The surface that the binder covers on this DUF1878 domain-containing protein from Bacillaceae is mostly helical, with a short loop running through it. It mixes histidines and charged side chains with a methionine and several aromatic rings. The binder is a helical minibinder of 70 residues.

Target sequence: MKSEQLNKIIEKVVEGIYKDYPEILERFGERGKQKCFEDNEHHFRHLETALNMNNNQFFIDYALWLNNVLTSRGMKTEHLIDNFKRIDQVLLAETDFCNKESYQSMLSEAIEELYNIELI

Starting binder sequence: QVSRARVLRIFEQYKADPQGSGFLVALINAAEGGASEEEIKKLSDEQQLEAFRRVVQNPEALERLRERLR

Predicted starting complex, target first:
Amino acid sequence: MKSEQLNKIIEKVVEGIYKDYPEILERFGERGKQKCFEDNEHHFRHLETALNMNNNQFFIDYALWLNNVLTSRGMKTEHLIDNFKRIDQVLLAETDFCNKESYQSMLSEAIEELYNIELI
Amino acid sequence: QVSRARVLRIFEQYKADPQGSGFLVALINAAEGGASEEEIKKLSDEQQLEAFRRVVQNPEALERLRERLR
């Protein structure tokens, strides 16, 4: 995957998050925006890892593990779900993204598992 | 089937990133039991790599982690 294309995708995701959750900018400033970008780099790296392992479960377990980490720090599962939904929406608009359907399938499954955690 | 070279590259990617290292430790802990995450963190990189190779060879390891996280 080319880093220039990936950076543009992540920029769109981060801008959308900050548009809908401006309180994150107020709380964390520009450093928080940089961390949001880095977190999305991690999401894409784990998607790629799951593909390279031929095992979608690597991404699903990453998502569940990350949710436990974030909620232990006072964040809400719905914020992680929103982030993954935004990645899916930005990828849908990309015509040339390699492995788009596989990434979207993993994102959809992770979102379902995160919803299931909230329902118990 | 995942090659040994690919597994090593992925391990190195996890070790290069604090978040990836945390997830790697959680995987090994779930797969092998007995050792705490703190004990796993103290292992040498070679020891962690061999544990990760066992995780990759054992599909139940990922299922055990998933069950613990639910």
């Amino acid at each position: 995957m080319k880093s220039e294309q990936l950076n543009k995708i992540i920029e769109k995701v981060v801008e959308g998050i900050y548009k809908d959750y401006p309180e994150i900018l107020e709380r964390f400033g520009e450093r928080g925006k940089q961390k949001c970008f880095e977190d999305n780099e991690h999401h894409f790296r784990h998607l790629e890892t799951a593909l390279n392992m031929n095992n979608n479960q690597f991404f699903i377990d990453y998502a569940l593990w990350l949710n436990n980490v974030l909620t232990s720090r006072g964040m809400k599962t719905e914020h992680l779900i929103d982030n993954f939904k935004r990645i899916d929406q930005v990828l849908l608009a990309e015509t040339d993204f390699c492995n788009k359907e596989s990434y979207q399938s993993m994102l959809s499954e992770a979102i379902e598992e995160l919803y299931n955690i909230e329902l118990i | 089937q995942v090659s040994r070279a690919r597994v090593l590259r992925i391990f190195e990617q996890y070790k290069a990133d604090p978040q990836g290292s945390g997830f790697l430790v959680a995987l090994i802990n779930a797969a092998e039991g007995g050792a705490s995450e703190e004990e796993i963190k103290k292992l040498s990189d070679e020891q962690q790599l061999e544990a990760f190779r066992r995780v990759v060879q054992n599909p139940e390891a990922l299922e055990r982690l998933r069950e613990r996280l639910r």

At the outset, the binder's helix 1 lies along target His46, Thr49, Asn52 and Met53. Helix 2 meets target His42, Tyr62 and Trp65, while helix 5 covers Gln57, Phe58, Asp61 and Leu64. All structures and effects on binding are computed predictions, not measurements. Each mutant is compared with the parent, the best design so far, and succeeds it only if predicted to do better.

The first mutant combines Gln13Leu in helix 1 with Leu27Phe in helix 2, and is predicted to destabilize the complex greatly. The original residues only graze target Thr49 and Phe58, respectively. The mutant cannot be placed reliably on the target, and neither replacement can be singled out.

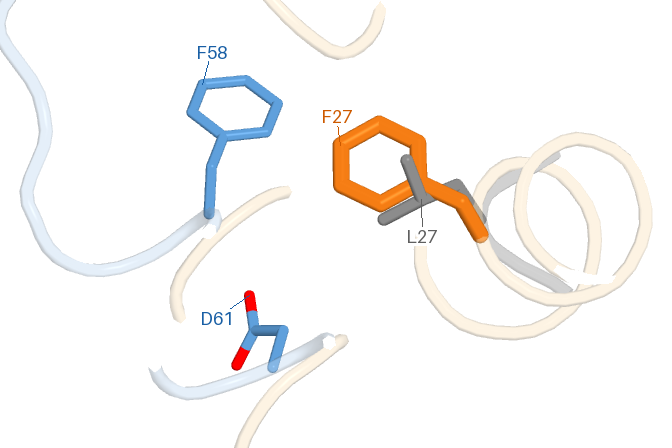
Leu27Phe beside target Phe58 and Asp61, with the old side chain gray, the new one orange and target residues blue. The close-ups each come from a single predicted structure, whose polar contacts are dashed; only those that persist from model to model count as bonds in the text.

With Gln19Tyr in helix 2, predicted affinity improves greatly, and this mutant becomes the parent. Glutamine rests against target His42 and Trp65. Tyrosine keeps both, reaches target Tyr62 and Leu66, and hydrogen-bonds to Asp39. The ring probably fills an aromatic recess while its hydroxyl finds a polar partner.

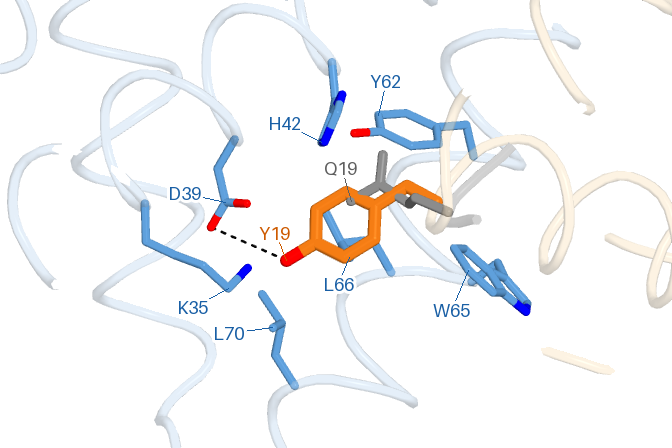
Gln19Tyr among target Lys35, Asp39, His42, Tyr62, Trp65, Leu66 and Leu70.

Leu65Arg in helix 5 makes modelled binding deteriorate sharply. Leucine only brushes target Asp61, and although arginine could in principle pair with that acid, no dependable binding arrangement emerges. The contacts do not explain the loss.

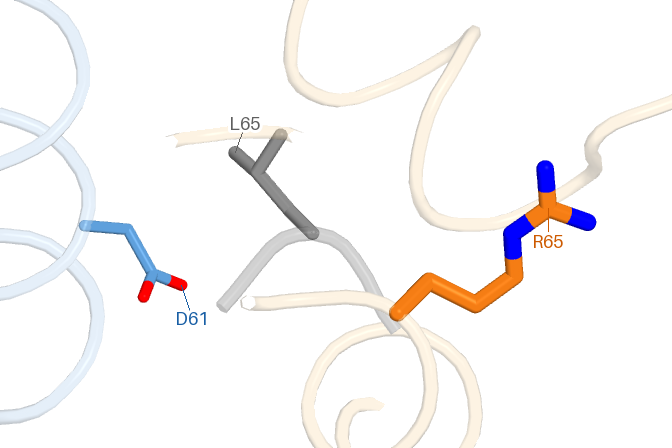
Leu65Arg beside target Asp61.

Ile10Tyr in helix 1 is predicted to destabilize the complex. Tyrosine retains isoleucine's contacts with target Thr49 and Met53 and adds Asn52. However, binder Arg6 loses its packing against Asn52, and binder Val56 leaves Met53, suggesting that the ring displaces its neighbours.

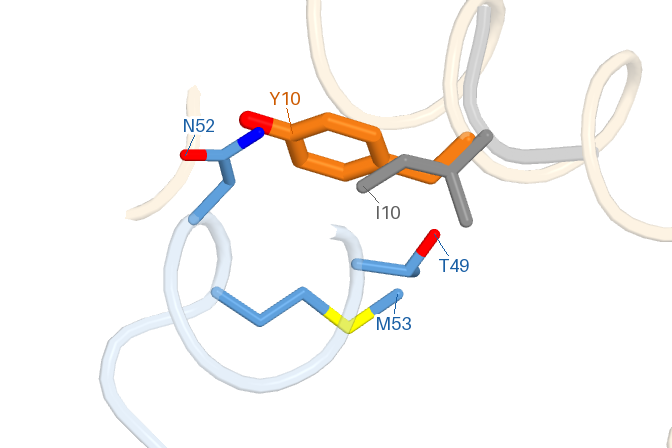
Ile10Tyr with target Thr49, Asn52 and Met53.

With Leu62Gln in helix 5, predicted affinity improves, and the replacement is kept. Leucine lies against target Gln57 and Phe58, whereas glutamine stays on Phe58 and hydrogen-bonds to target Asn55 and Asp61. An amide seems to suit these polar surroundings, even though binder Glu63 loses a hydrogen bond to Gln57.

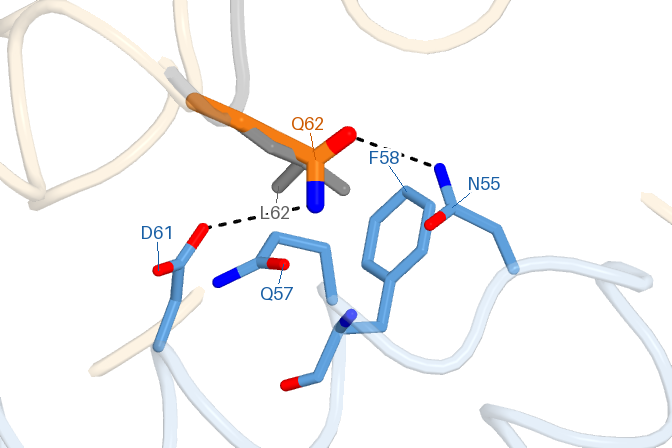
Leu62Gln with target Asn55, Gln57, Phe58 and Asp61.

Ile10Phe leaves modelled binding far below the parent's. Both side chains touch target Thr49, Asn52 and Met53, but with the ring present, binder Val2, Arg6 and Val56 lose their packing on this patch. Crowding is again plausible, though size alone cannot explain why tyrosine costs less.

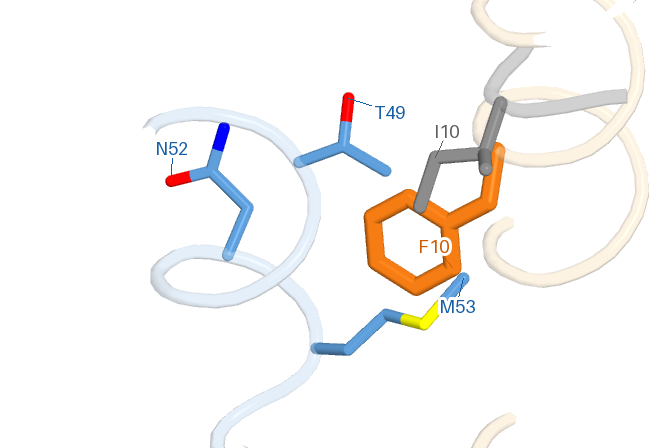
Ile10Phe with target Thr49, Asn52 and Met53.

Asp17Glu, in the loop after helix 1, is predicted to stabilize the complex and is carried forward. Aspartate hydrogen-bonds to target His42 and His46. Glutamate keeps the bond to His46 and lies against His42 and Arg45. Its extra methylene may bring the acid within easier reach of the target's arginine.

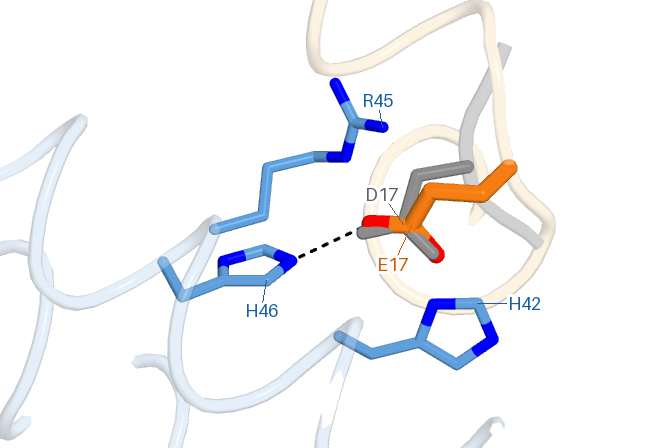
Asp17Glu with target His42, Arg45 and His46.

With Arg6Tyr in helix 1, predicted affinity worsens greatly. Arginine hydrogen-bonds to the backbone of target Asn52. Tyrosine still bonds to that residue, but no longer to its backbone, and binder Gln62 loses its bond to target Asp61. The backbone contact may help hold the binder in register.

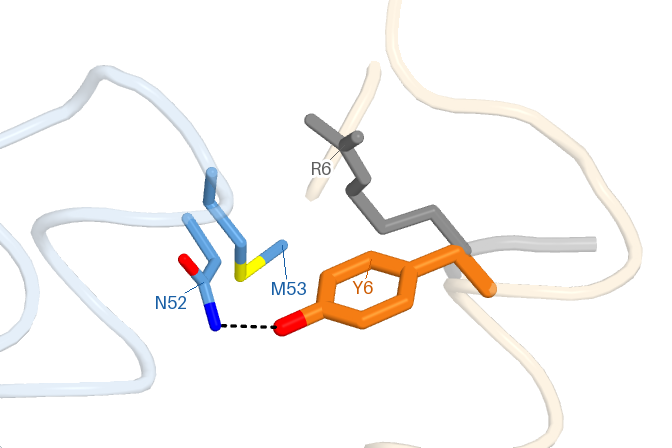
Arg6Tyr beside target Asn52 and Met53.

Gln62Arg weakens modelled binding relative to the parent. Contact with target Phe58 survives, but the hydrogen bonds to target Asn55 and Asp61 disappear. This supports the inference that glutamine's advantage comes from those particular bonds rather than from polarity alone.

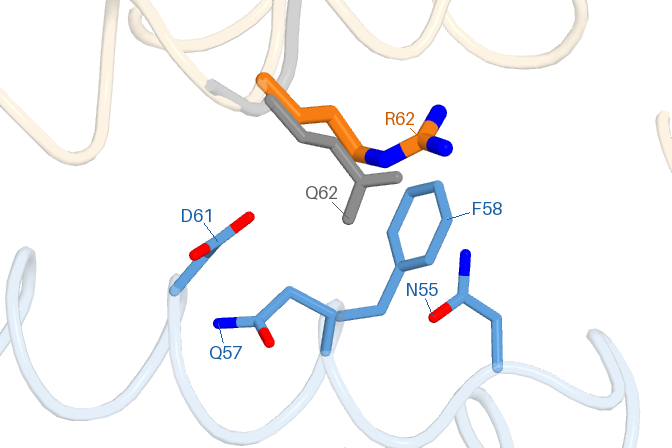
Gln62Arg with target Asn55, Gln57, Phe58 and Asp61.

Arg66Ser in helix 5 leaves the predicted stability of the complex about unchanged, so the parent stands. Arginine touches target Gln57 and forms a salt bridge with Asp61. Serine hydrogen-bonds to the same acid while binder Gln62 picks up Gln57, which may balance the exchange.

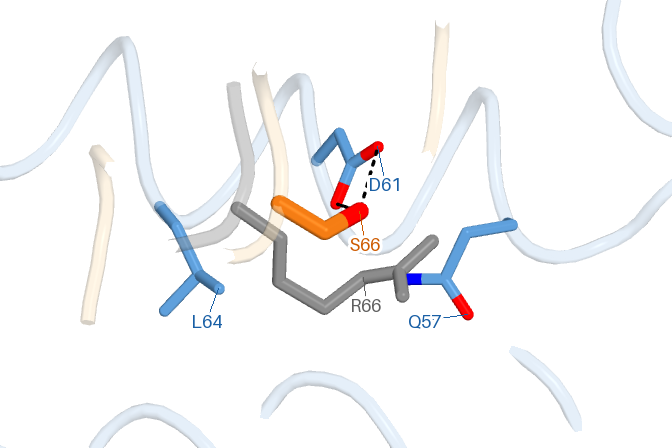
Arg66Ser with target Gln57, Asp61 and Leu64.

When Ala26Glu in helix 2 accompanies Arg66Leu, predicted affinity worsens greatly, and no reliable bound structure results. Leucine cannot form the salt bridge to target Asp61, and glutamate puts a charge where alanine skims target Trp65. Either could be responsible.

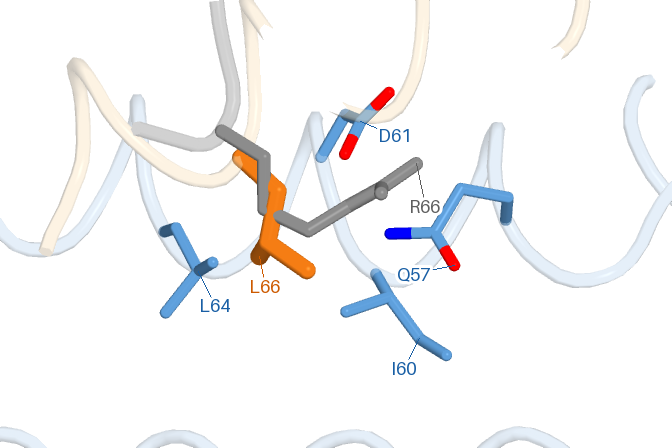
Arg66Leu with target Gln57, Ile60, Asp61 and Leu64.

Pairing Ala26Ile with Arg66Met makes modelled binding deteriorate steeply, leaving the binder's placement uncertain. Methionine offers no charge to target Asp61, and isoleucine may be too bulky beside target Trp65. The two effects cannot be separated.

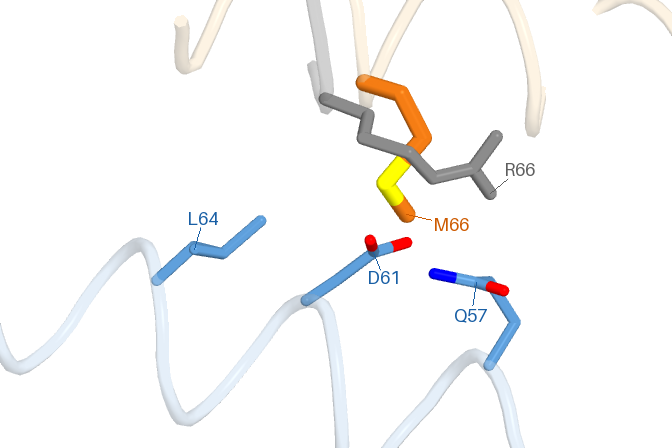
Arg66Met, laid onto the parent's pose, with target Gln57, Asp61 and Leu64.

Leu69Met in helix 5 is predicted to destabilize the complex severely. Leucine sits against target Leu64, Trp65 and Asn68, while the mutant has no trustworthy docked position. Since both side chains are hydrophobic, leucine's branched shape may be what matters.

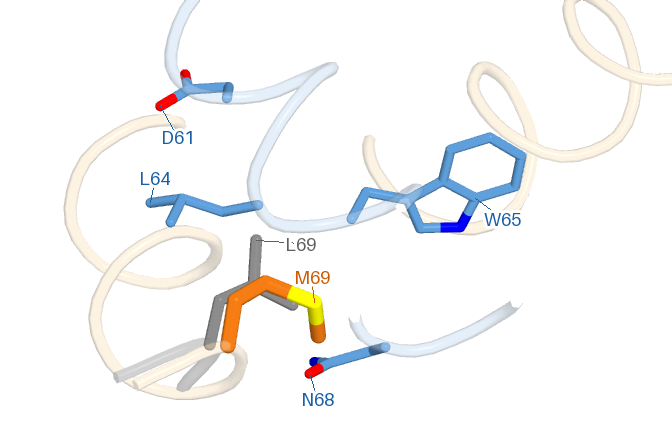
Leu69Met with target Asp61, Leu64, Trp65 and Asn68.

With Pro18Leu, expected affinity falls sharply. Proline has only marginal contact with target His42 and Trp65, and the mutant's interface cannot be modelled with confidence. Proline's rigidity at the start of helix 2 perhaps positions its binder neighbours, Glu17 and Tyr19.

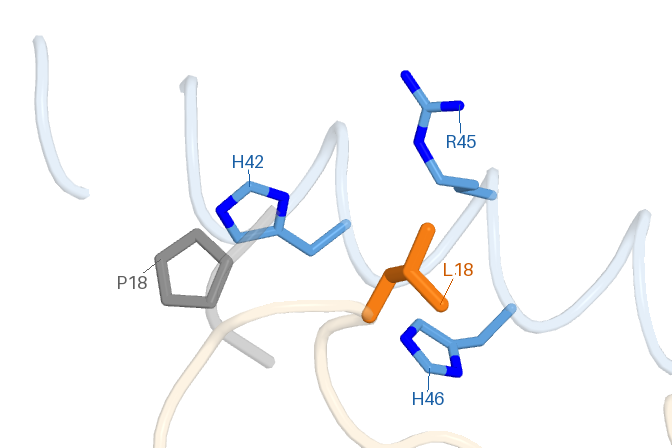
Pro18Leu, laid onto the parent's pose, with target His42, Arg45 and His46.

Ile10Val together with Ser21Arg in helix 2 improves modelled binding, and both pass into the parent. Valine keeps target Thr49 and Met53 but releases Asn52, and binder Gln13 settles against Thr49. Neither serine nor arginine at position 21 makes a lasting target contact. The smaller valine may ease the fit, but its contribution is not isolated.

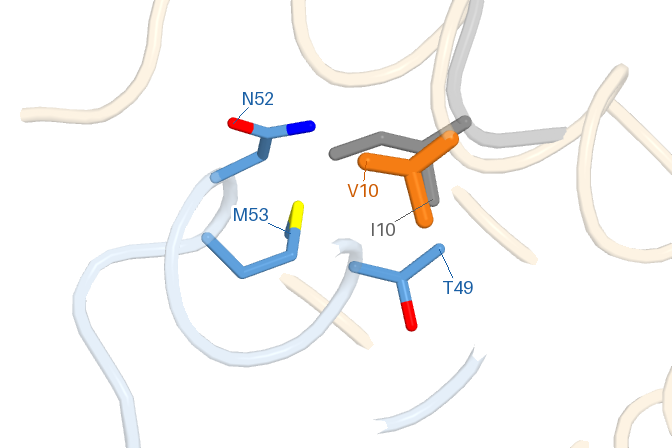
Ile10Val with target Thr49, Asn52 and Met53.

Gly20Tyr in helix 2 is predicted to destabilize the complex greatly. Glycine scarcely meets target His46, whereas tyrosine contacts His42, Arg45 and His46 and hydrogen-bonds to His42. Binder Glu17 loses the bond it makes to His42 in this parent, and binder Gln13 and Tyr14 leave target Thr49. The new contacts apparently come at the expense of better ones.

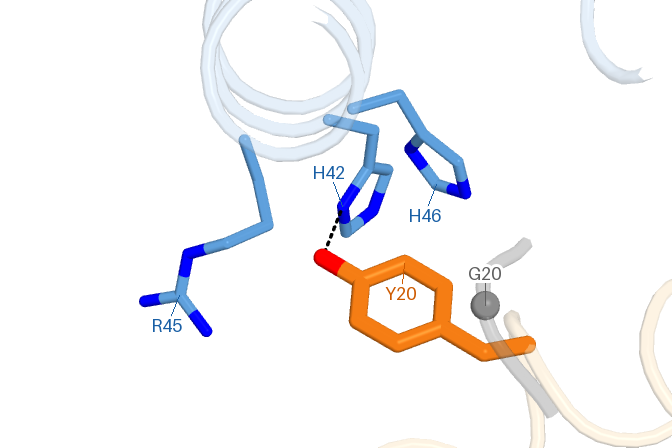
Gly20Tyr with target His42, Arg45 and His46.

With Tyr14Leu in helix 1 and Glu17Met, predicted affinity drops steeply. Leucine touches target Phe58 in place of tyrosine's His46 and Thr49. Methionine still lies on target His42 and Arg45 but lacks glutamate's hydrogen bonds. Both replacements remove interactions with the target's histidines, so either may contribute.

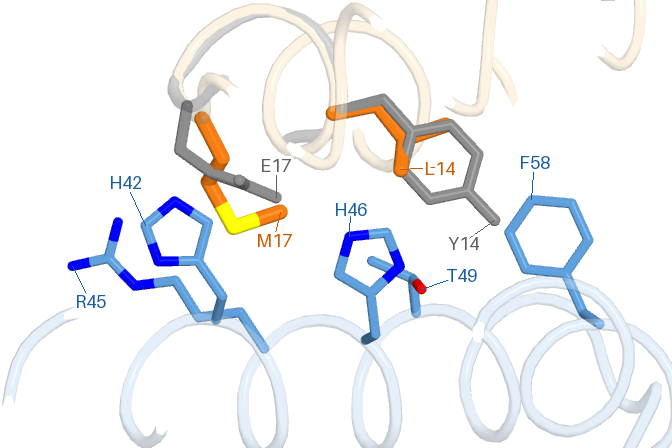
Glu17Met and Tyr14Leu with target His42, Arg45, His46, Thr49 and Phe58.

When Arg66Ser is made in the current parent, modelled binding holds about steady, and the replacement is not kept. A hydrogen bond again substitutes for the salt bridge to target Asp61, suggesting that a neutral donor can serve here.

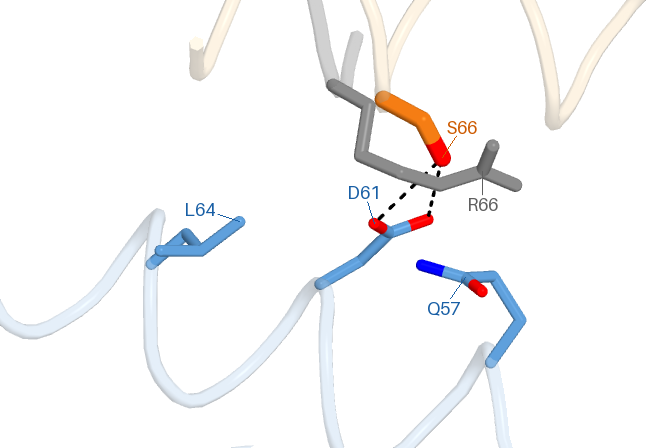
Arg66Ser beside target Gln57, Asp61 and Leu64.

The best design overall carries Ile10Val, Asp17Glu, Gln19Tyr, Ser21Arg and Leu62Gln. It is predicted to bind far better than the starting binder, and its interface is modelled with confidence.

Final binder sequence: QVSRARVLRVFEQYKAEPYGRGFLVALINAAEGGASEEEIKKLSDEQQLEAFRRVVQNPEAQERLRERLR

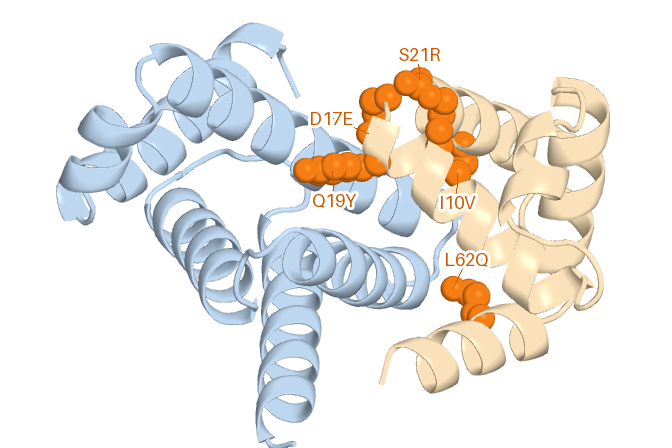
The whole final complex, with the target pale blue, the binder pale orange and side chains that differ from the start as orange spheres.

The predictions favor a binder that combines close packing with well-placed hydrogen bonds. The clearest gain is tyrosine at binder position 19, which lies among target His42, Tyr62, Trp65 and Leu66 and, in the final model, bonds to Lys35 and Asp39. Glutamate at 17 suits the target's histidines and Arg45, and glutamine at 62 bridges target Asn55 and Asp61. Arginine at 6 is preferred for the backbone of target Asn52, and leucine at 69 for the patch around target Trp65. Position 10 favors a modest aliphatic side chain against target Thr49 and Met53, while position 66 accepts arginine or serine as a partner for target Asp61.

The predictions disfavor aromatic rings at binder positions 6, 10 and 20, arginine at 62 or 65, methionine at 69 and leucine in place of Pro18. Hydrophobic replacements at 17 and 66 also fare poorly, though only tested alongside other changes. Binder positions that hardly touch this target cannot be assumed free to change, and added contacts appear to help little when they displace the existing fit.